Mutating an antibody Fv against a Bacteroidota PIN domain protein

The target was a PIN domain-containing protein from Bacteroidota. Its site was a largely helical surface, with aromatic side chains set among glutamates and lysines.

Target sequence: MLYQVIIVVDTNIIFSGVLNPNGRISDLLLNSFQSFDFYAPTFILEELKKHRGKLLQISKLEEHELDFIQGVIIKKVKLIDIENISSKIWEKSLNLVHDVDEFDAPFIALSLQLKSPLWTGDKKLIRGLNKKGFNLVLDTKTISKMR

Starting Fv, heavy and light variable domains: VH: EVQLQQSGPELVQPGASVKISCKTSGYLLYYFKMHWVKQSHGKSLEWIGGISPVYDETSYKQSFKDKATLTVDKSSSTAYMELNSLTSEDSAVYYCATLRLLYWGQGTLVTVSA VL: DILLTQSPAILSVSPGERVSFSCRASQSVSNRLHWFQQRINGSPRLLIEYASNLASGIPSRFSGSGSGTDFTLTINSVESEDIADYYCQQDYNTPWTFGSGTKLEIK

The predicted pose of the binder on its target:
Amino acid sequence: MLYQVIIVVDTNIIFSGVLNPNGRISDLLLNSFQSFDFYAPTFILEELKKHRGKLLQISKLEEHELDFIQGVIIKKVKLIDIENISSKIWEKSLNLVHDVDEFDAPFIALSLQLKSPLWTGDKKLIRGLNKKGFNLVLDTKTISKMR
Amino acid sequence: EVQLQQSGPELVQPGASVKISCKTSGYLLYYFKMHWVKQSHGKSLEWIGGISPVYDETSYKQSFKDKATLTVDKSSSTAYMELNSLTSEDSAVYYCATLRLLYWGQGTLVTVSA
Amino acid sequence: DILLTQSPAILSVSPGERVSFSCRASQSVSNRLHWFQQRINGSPRLLIEYASNLASGIPSRFSGSGSGTDFTLTINSVESEDIADYYCQQDYNTPWTFGSGTKLEIK
Repeated sequence: MLYQVIIVVDTNIIFSGVLNPNGRISDLLLNSFQSFDFYAPTFILEELKKHRGKLLQISKLEEHELDFIQGVIIKKVKLIDIENISSKIWEKSLNLVHDVDEFDAPFIALSLQLKSPLWTGDKKLIRGLNKKGFNLVLDTKTISKMR
Repeated sequence: EVQLQQSGPELVQPGASVKISCKTSGYLLYYFKMHWVKQSHGKSLEWIGGISPVYDETSYKQSFKDKATLTVDKSSSTAYMELNSLTSEDSAVYYCATLRLLYWGQGTLVTVSA
Repeated sequence: DILLTQSPAILSVSPGERVSFSCRASQSVSNRLHWFQQRINGSPRLLIEYASNLASGIPSRFSGSGSGTDFTLTINSVESEDIADYYCQQDYNTPWTFGSGTKLEIK
């Protein structure tokens, strides 16, 4: 019987997958549907739109190539409207991240709501939350091993 | 602790305009719609509208479309509501609120002199 | 616009009594009905979200029930600090709307 682990992905994981289509992060996003069920906040779509110029510049991709890669990656990710997360979960998320990085609050809130790990490349966030007893923040190395 | 800090009370003459500020953390302002609510003395609360910087969307209750203008300055993490052509009917306490009305500012009293 | 009708306008009770606040919507709002407390000179404070879910930091003497069009806020043993105005609010459709409020008085 197939078993999938729910994984919340942050904006920079999505960006890294798009920027390096042949890289490890892109491989994990595209080819892990037997192991992982990926989730992210809906606003990542707006982040991709806002940073399109930067994404084209860094990736050296043509516009149609960027659109294709983004489309394929986004199809692997289930999008959640974070305004539906309860006030209790929001307050716990804010308390966890207020002295680490408040801009991570939405991703931590979704991770708490889904009772599932956050995949991030932010080592400062991982260490800061581990010190507070929140250990459901995983780096790419760990995600690779879990596949 | 989450804080929405509004500008202080305004005493203004009829026909004037007023701009109320609401300062909060940059991440709240960016990710969540900021709502504005009117409360006239001794009366219920009335939703004016909301602004979402991440989606670049602004919405208004129809009765406020020609009265209120909502804006955001991302660099200062401040939302604004401008009320124009003030009359005595605009005298009220105005609140900002975010995260589907979980966090509220302290309110800004606007008094329009007769 | 969705009209929220609160009744009664004023509740006057003794400390320790059970009290219930009614909110009726002019059309279904599913579970998108929320309750707020506003003390004198204070900002509104969320008590109950999604009809029945107690907000963080709110005493367990508060509870909510209902769905669709008929909703109830209950305080099972009123305390003096509960003197306030109570409002229901819907976010099912824009414009968002509030009820006219119920004032709780303590005898």

Numbering runs sequentially along each chain rather than by an antibody scheme. Binder residues are marked heavy or light; all others are the target's. Every structure and binding change here was computed, and none was measured. Each step was made on the best design so far, the baseline.

The first step was heavy Y30->L, in CDR-H1, where the tyrosine hydrogen-bonded to E47 and K50 and lay against E47. The prediction was that this mutation would severely compromise binding. The variant could not be placed reliably on the target. Leucine lacks both the hydroxyl and the ring, so the polar bonds, the packing or both were probably needed.

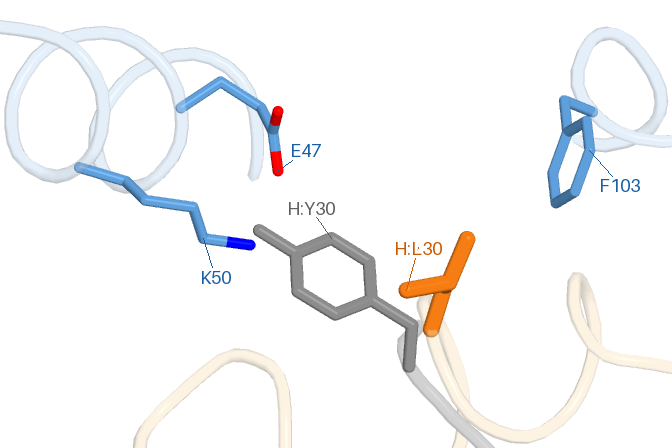
Heavy Y30->L beside E47, K50 and F103, with the old side chain gray, the new one orange and target residues blue. Here and below, any dashes link polar atoms that lie close in one sampled model; only those that persist from model to model count as bonds in the text.

Light A55->L enlarged a CDR-L2 residue that only grazed S87 and K88. This variant was predicted to bind worse, and it was dropped. With no dependable pose to inspect, crowding by the leucine was only a guess.

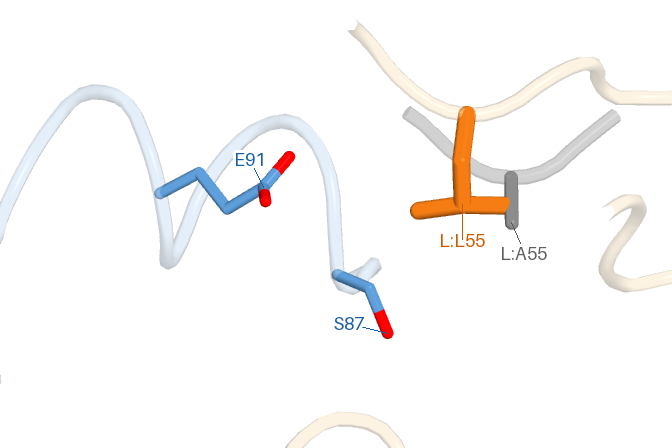
Light A55->L with target S87 and E91.

Next came heavy G26->F and heavy F32->L. The glycine just brushed F103, while the phenylalanine packed against I82, E83 and W90. The variant was predicted to be about as strong a binder as the baseline, which stayed. Heavy F26 reached L94 and E102, but heavy L32 kept only W90, so a gain and a loss may have cancelled.

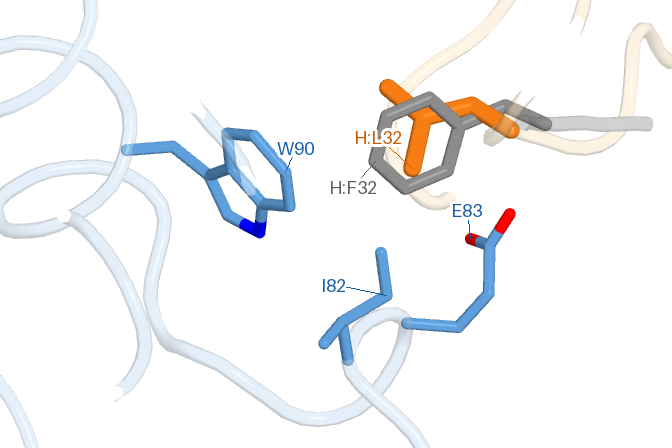
Heavy F32->L with target I82, E83 and W90.

Heavy G26->D was then paired with heavy Y27->D, replacing a tyrosine that lay across L94, E102, F103 and A105. If tested, the pair would be expected to fall behind the baseline. Heavy D26 packed on E102 and heavy D27 on F103, leaving both carboxylates near that of E102. Charge repulsion was a likely cost, perhaps with the lost ring packing.

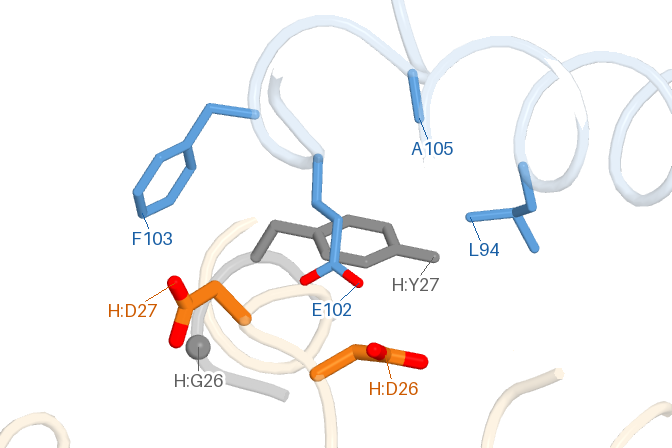
Heavy Y27->D and heavy G26->D with target L94, E102, F103 and A105.

In CDR-H2, heavy V54->L changed a residue whose contact was a backbone hydrogen bond to K50. Modelled binding improved, and this became the baseline. The leucine packed against F43, E46 and K50, while heavy Y30 gained contact with F103 and lost its bond to K50. A slightly longer aliphatic side chain apparently covered surface that valine could not reach.

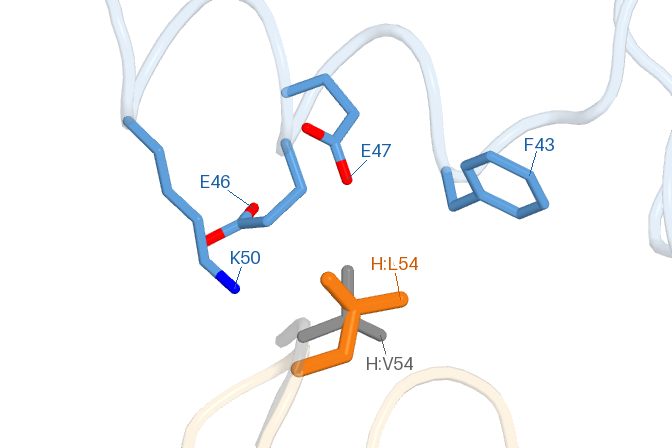
Heavy V54->L with target F43, E46, E47 and K50.

The following step combined heavy Y30->L with heavy Y103->F in CDR-H3. The first tyrosine now bonded to E47 and packed on E47 and F103; the second rested on L94. The variant was computed to bind far worse and was set aside. No convincing complex emerged. Since heavy Y30->L had been so costly alone, little could be learned about the phenylalanine.

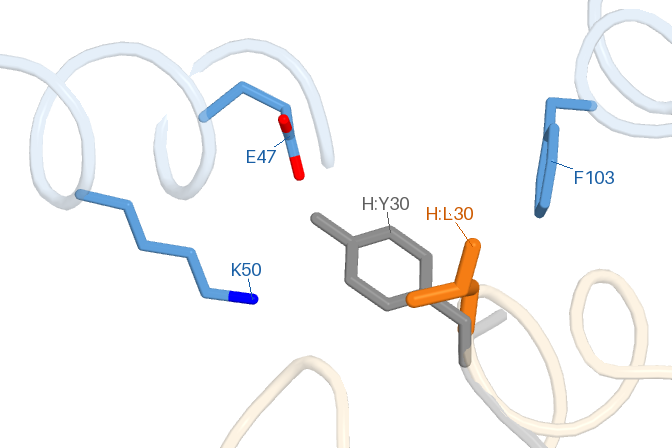
Heavy Y30->L with target E47, K50 and F103.

Heavy G26->P and heavy Y27->V were made together, at the glycine skimming F103 and the tyrosine covering L94, E102 and F103. Against the baseline, this was the stronger predicted binder, and both mutations were kept. The proline packed on F103 and the valine on E102. Heavy Y30 regained its bond to K50 and light Y50 bonded to the E83 backbone, though heavy L54 slipped off E46. Proline may have stiffened the loop, but neither mutation could be credited separately.

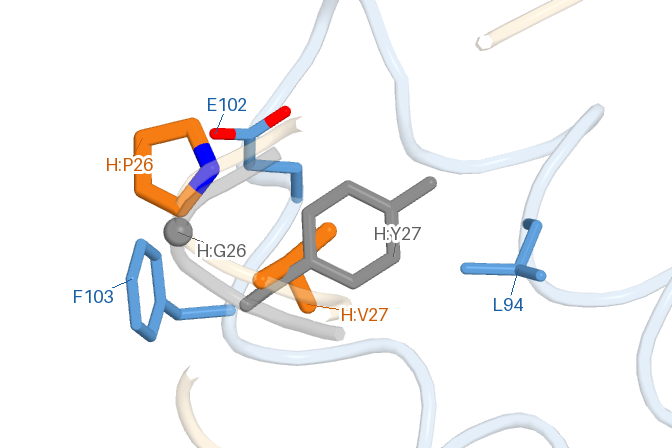
Heavy Y27->V and heavy G26->P with target L94, E102 and F103.

Heavy Y30->D, heavy Y55->R and heavy R100->D came next. Heavy Y30 held E47, K50 and F103, heavy Y55 packed on F43 and E46, and the arginine lay against E83, bonding to the backbone of E83 and I85. The variant was expected to come out far behind the baseline. Its docking was unresolved. Aspartates facing E47 and E83 plausibly brought repulsion, though any of the changes could have contributed.

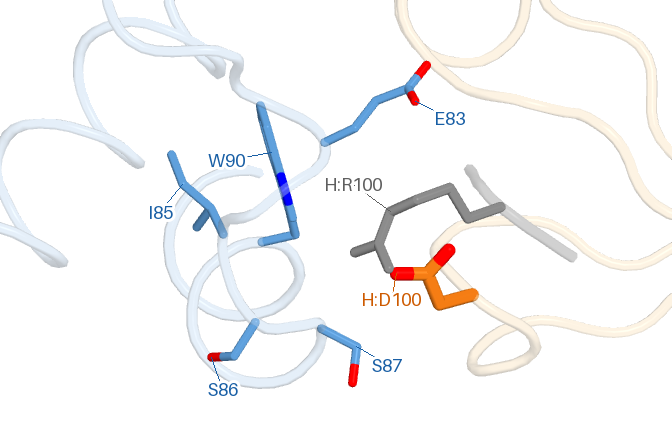
Heavy R100->D with target E83, I85, S86, S87 and W90.

Another step joined heavy L99->Y, heavy Y103->I and light Y50->K. The leucine packed on W90, heavy Y103 lightly touched E91 and L94, and light Y50 bonded to the E83 backbone. Together the mutations were predicted to weaken binding greatly, and none was kept. Heavy Y99 packed on S87 and W90 and hydrogen-bonded to W90 and the I85 and S86 backbone. However, heavy I103 made no lasting contact, light K50 only grazed N84, and heavy L102 left E91. The new bonds apparently did not make up for changes elsewhere.

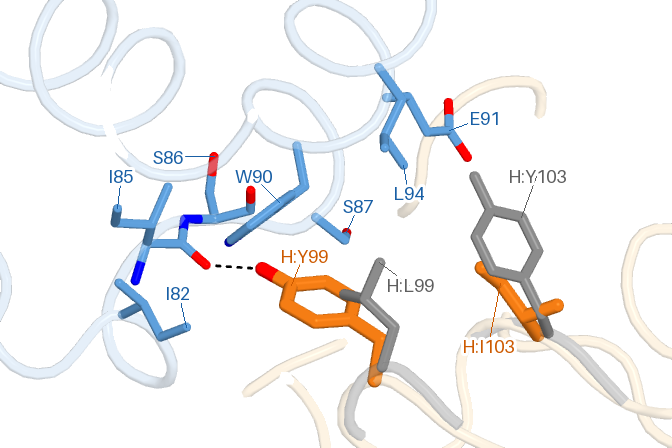
Heavy L99->Y and heavy Y103->I with target I82, I85, S86, S87, W90, E91 and L94.

Heavy L28->E, heavy L102->P and light S56->K altered, respectively, a glancing contact with L94, packing on S87 and E91, and a hydrogen bond to E91. This variant was expected to bind much worse, and was discarded. It had no trustworthy pose. Proline might have distorted CDR-H3, but the cause could not be isolated.

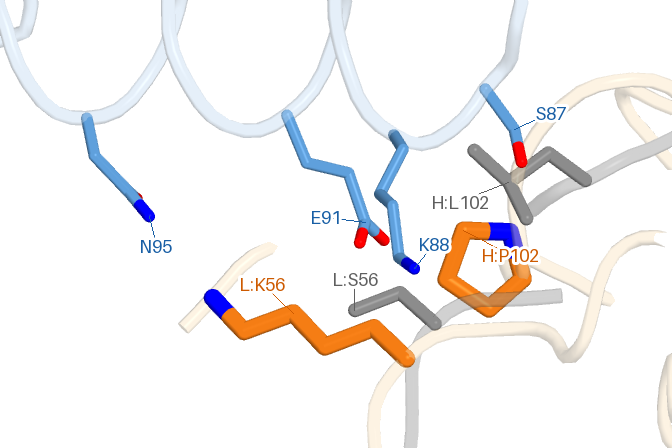
Light S56->K and heavy L102->P with target S87, K88, E91 and N95.

Heavy Y55->M, heavy L99->I and light E49->L followed. The tyrosine sat on F43 and E46, the leucine on W90, and the framework glutamate packed on S87, bonding to its side chain and backbone. The result was computed to be a far weaker binder than the baseline. Its position on the target was uncertain. Leucine could not replace the glutamate's hydrogen bonds, which was one possible reason.

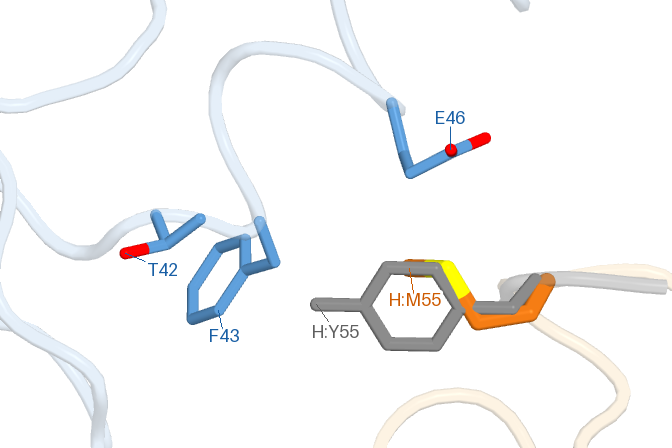
Heavy Y55->M, overlaid on the baseline pose, with target T42, F43 and E46.

Heavy Y103->A was then made alone, at the tyrosine that scarcely met E91 and L94. In a test it would be expected to trail the baseline by a wide margin. The alanine had no stable contact, and the bonds from heavy R100 to the I85 backbone and light Y50 to the E83 backbone disappeared. The tyrosine's own contacts hardly explained so large an effect; its ring may have braced CDR-H3 and the neighbouring light chain.

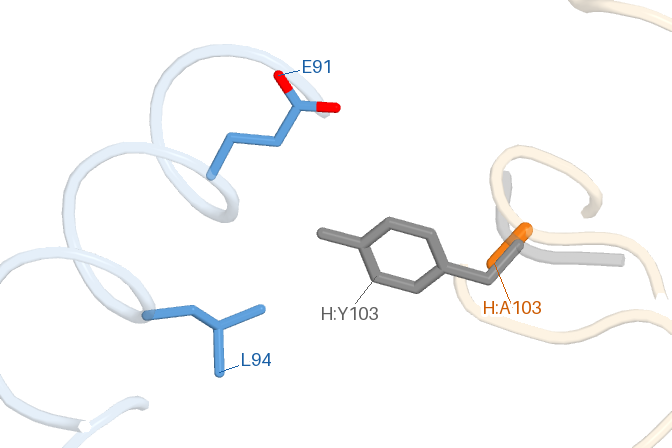
Heavy Y103->A with target E91 and L94.

Heavy L99->I, also alone, swapped the leucine on W90 for its isomer. Predicted binding was essentially untouched, and the baseline stood. Isoleucine still packed on W90, while heavy L28 gained L94 and heavy Y30 lost its K50 bond. This suggested that the earlier combination containing it had suffered from heavy Y55->M, light E49->L or both.

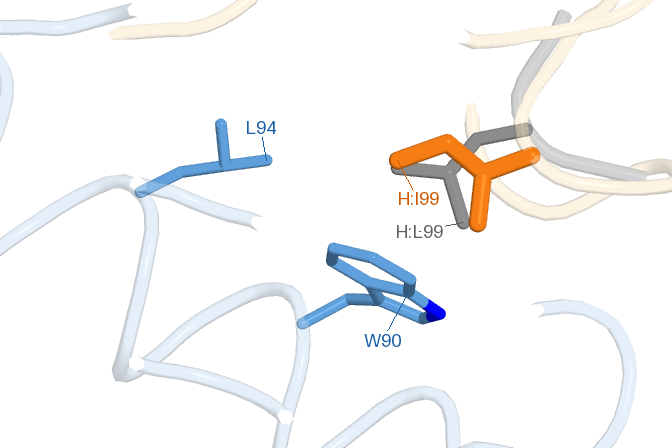
Heavy L99->I with target W90 and L94.

The next step made heavy L54->I, heavy L99->T and light L54->S. These leucines had, in order, packed on F43, packed on W90 and made a backbone hydrogen bond to K88. The variant was predicted to bind better, and it took over as baseline. Heavy I54 kept F43 and added a backbone bond to K50, heavy T99 stayed on W90, and light S54 barely reached K88. Heavy Y30 again let go of K50, but heavy L28 packed on W90, heavy F32 packed on E83, and the heavy K33 backbone bonded to E83. Closer seating of CDR-H1 may have been the benefit, though no single mutation could claim it.

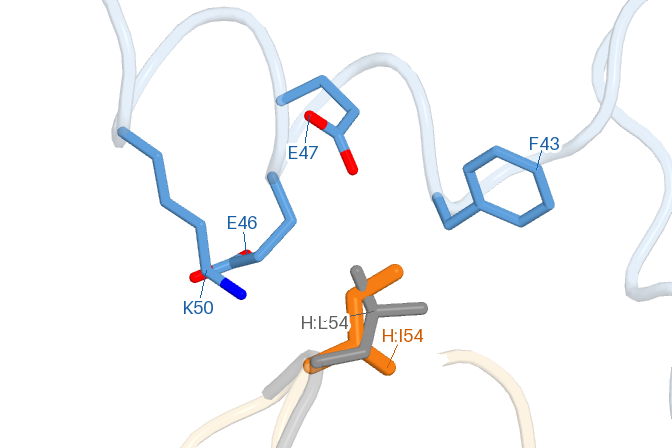
Heavy L54->I with target F43, E46, E47 and K50.

Heavy I54->W put a large ring where isoleucine met F43 and bonded through its backbone to K50. Built from the new baseline, it was the weaker binder in the prediction and was not kept. Tryptophan packed on F43, E46 and E47, but the K50 bond was gone and heavy Y55 lost F43. The position seemed to reward moderate bulk, with more displacing a neighbour.

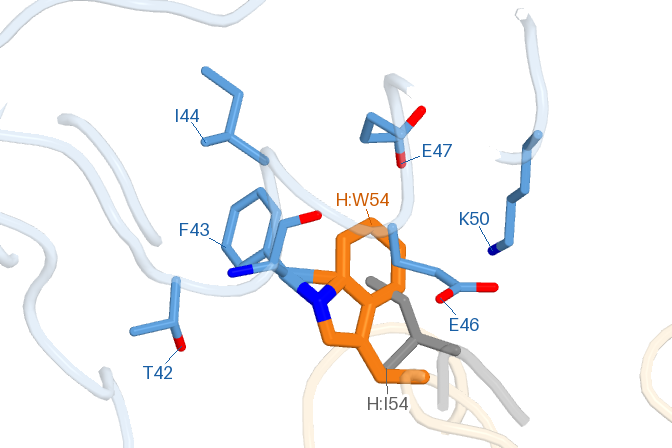
Heavy I54->W with target T42, F43, I44, E46, E47 and K50.

Heavy R100->D was combined with light Y50->E, replacing the arginine packed on E83 and a tyrosine at the fringe of E83 and N84. The pair was expected to land well behind the baseline. No reliable binding mode was found. Adding carboxylates beside E83 probably caused repulsion, though their separate effects were unknown.

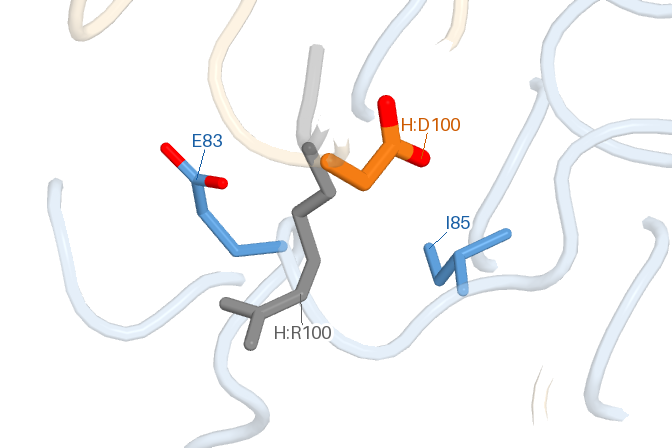
Heavy R100->D, overlaid on the baseline pose, with target E83 and I85.

The best design overall carried heavy G26->P, heavy Y27->V, heavy V54->I (by way of leucine), heavy L99->T and light L54->S. It was predicted to bind far better than the start, with a moderately confident interface.

Final sequence: VH: EVQLQQSGPELVQPGASVKISCKTSPVLLYYFKMHWVKQSHGKSLEWIGGISPIYDETSYKQSFKDKATLTVDKSSSTAYMELNSLTSEDSAVYYCATTRLLYWGQGTLVTVSA VL: DILLTQSPAILSVSPGERVSFSCRASQSVSNRLHWFQQRINGSPRLLIEYASNSASGIPSRFSGSGSGTDFTLTINSVESEDIADYYCQQDYNTPWTFGSGTKLEIK

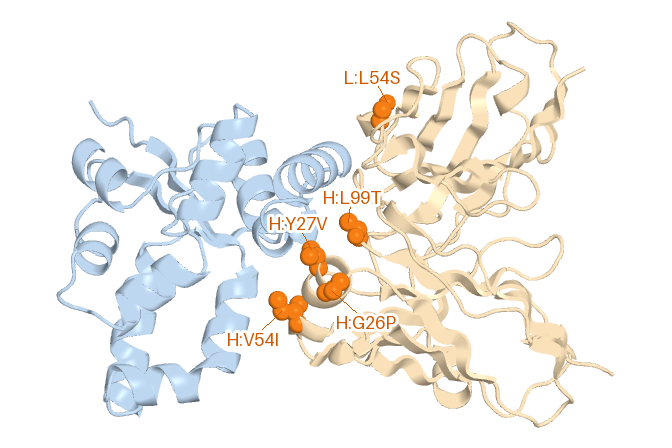
The whole final complex, with the target pale blue, the binder pale orange and side chains that differ from the start as orange spheres.

For this target, the predictions favored covering the exposed aromatics with side chains of suitable size. F43 suited leucine or isoleucine at heavy 54, alongside heavy Y55 and heavy Y31; the latter also reached I82, F103 and P106, though it was never varied. E102 and F103 accepted compact, uncharged proline and valine at heavy 26 and 27. W90 was covered by heavy L28, heavy F32 and heavy Y103, with leucine, isoleucine or threonine tolerated at heavy 99.

The clearest preferences were for tyrosine at heavy 30, bonded to E47, and at heavy 103, which ended up bonded to E91. Less directly, the predictions supported keeping heavy R100 against E83, light E49 bonded to S87, and heavy L102 and light S56 at E91. They argued against acidic residues facing E47, E83 or E102, and against excess bulk at heavy 54 or light 55.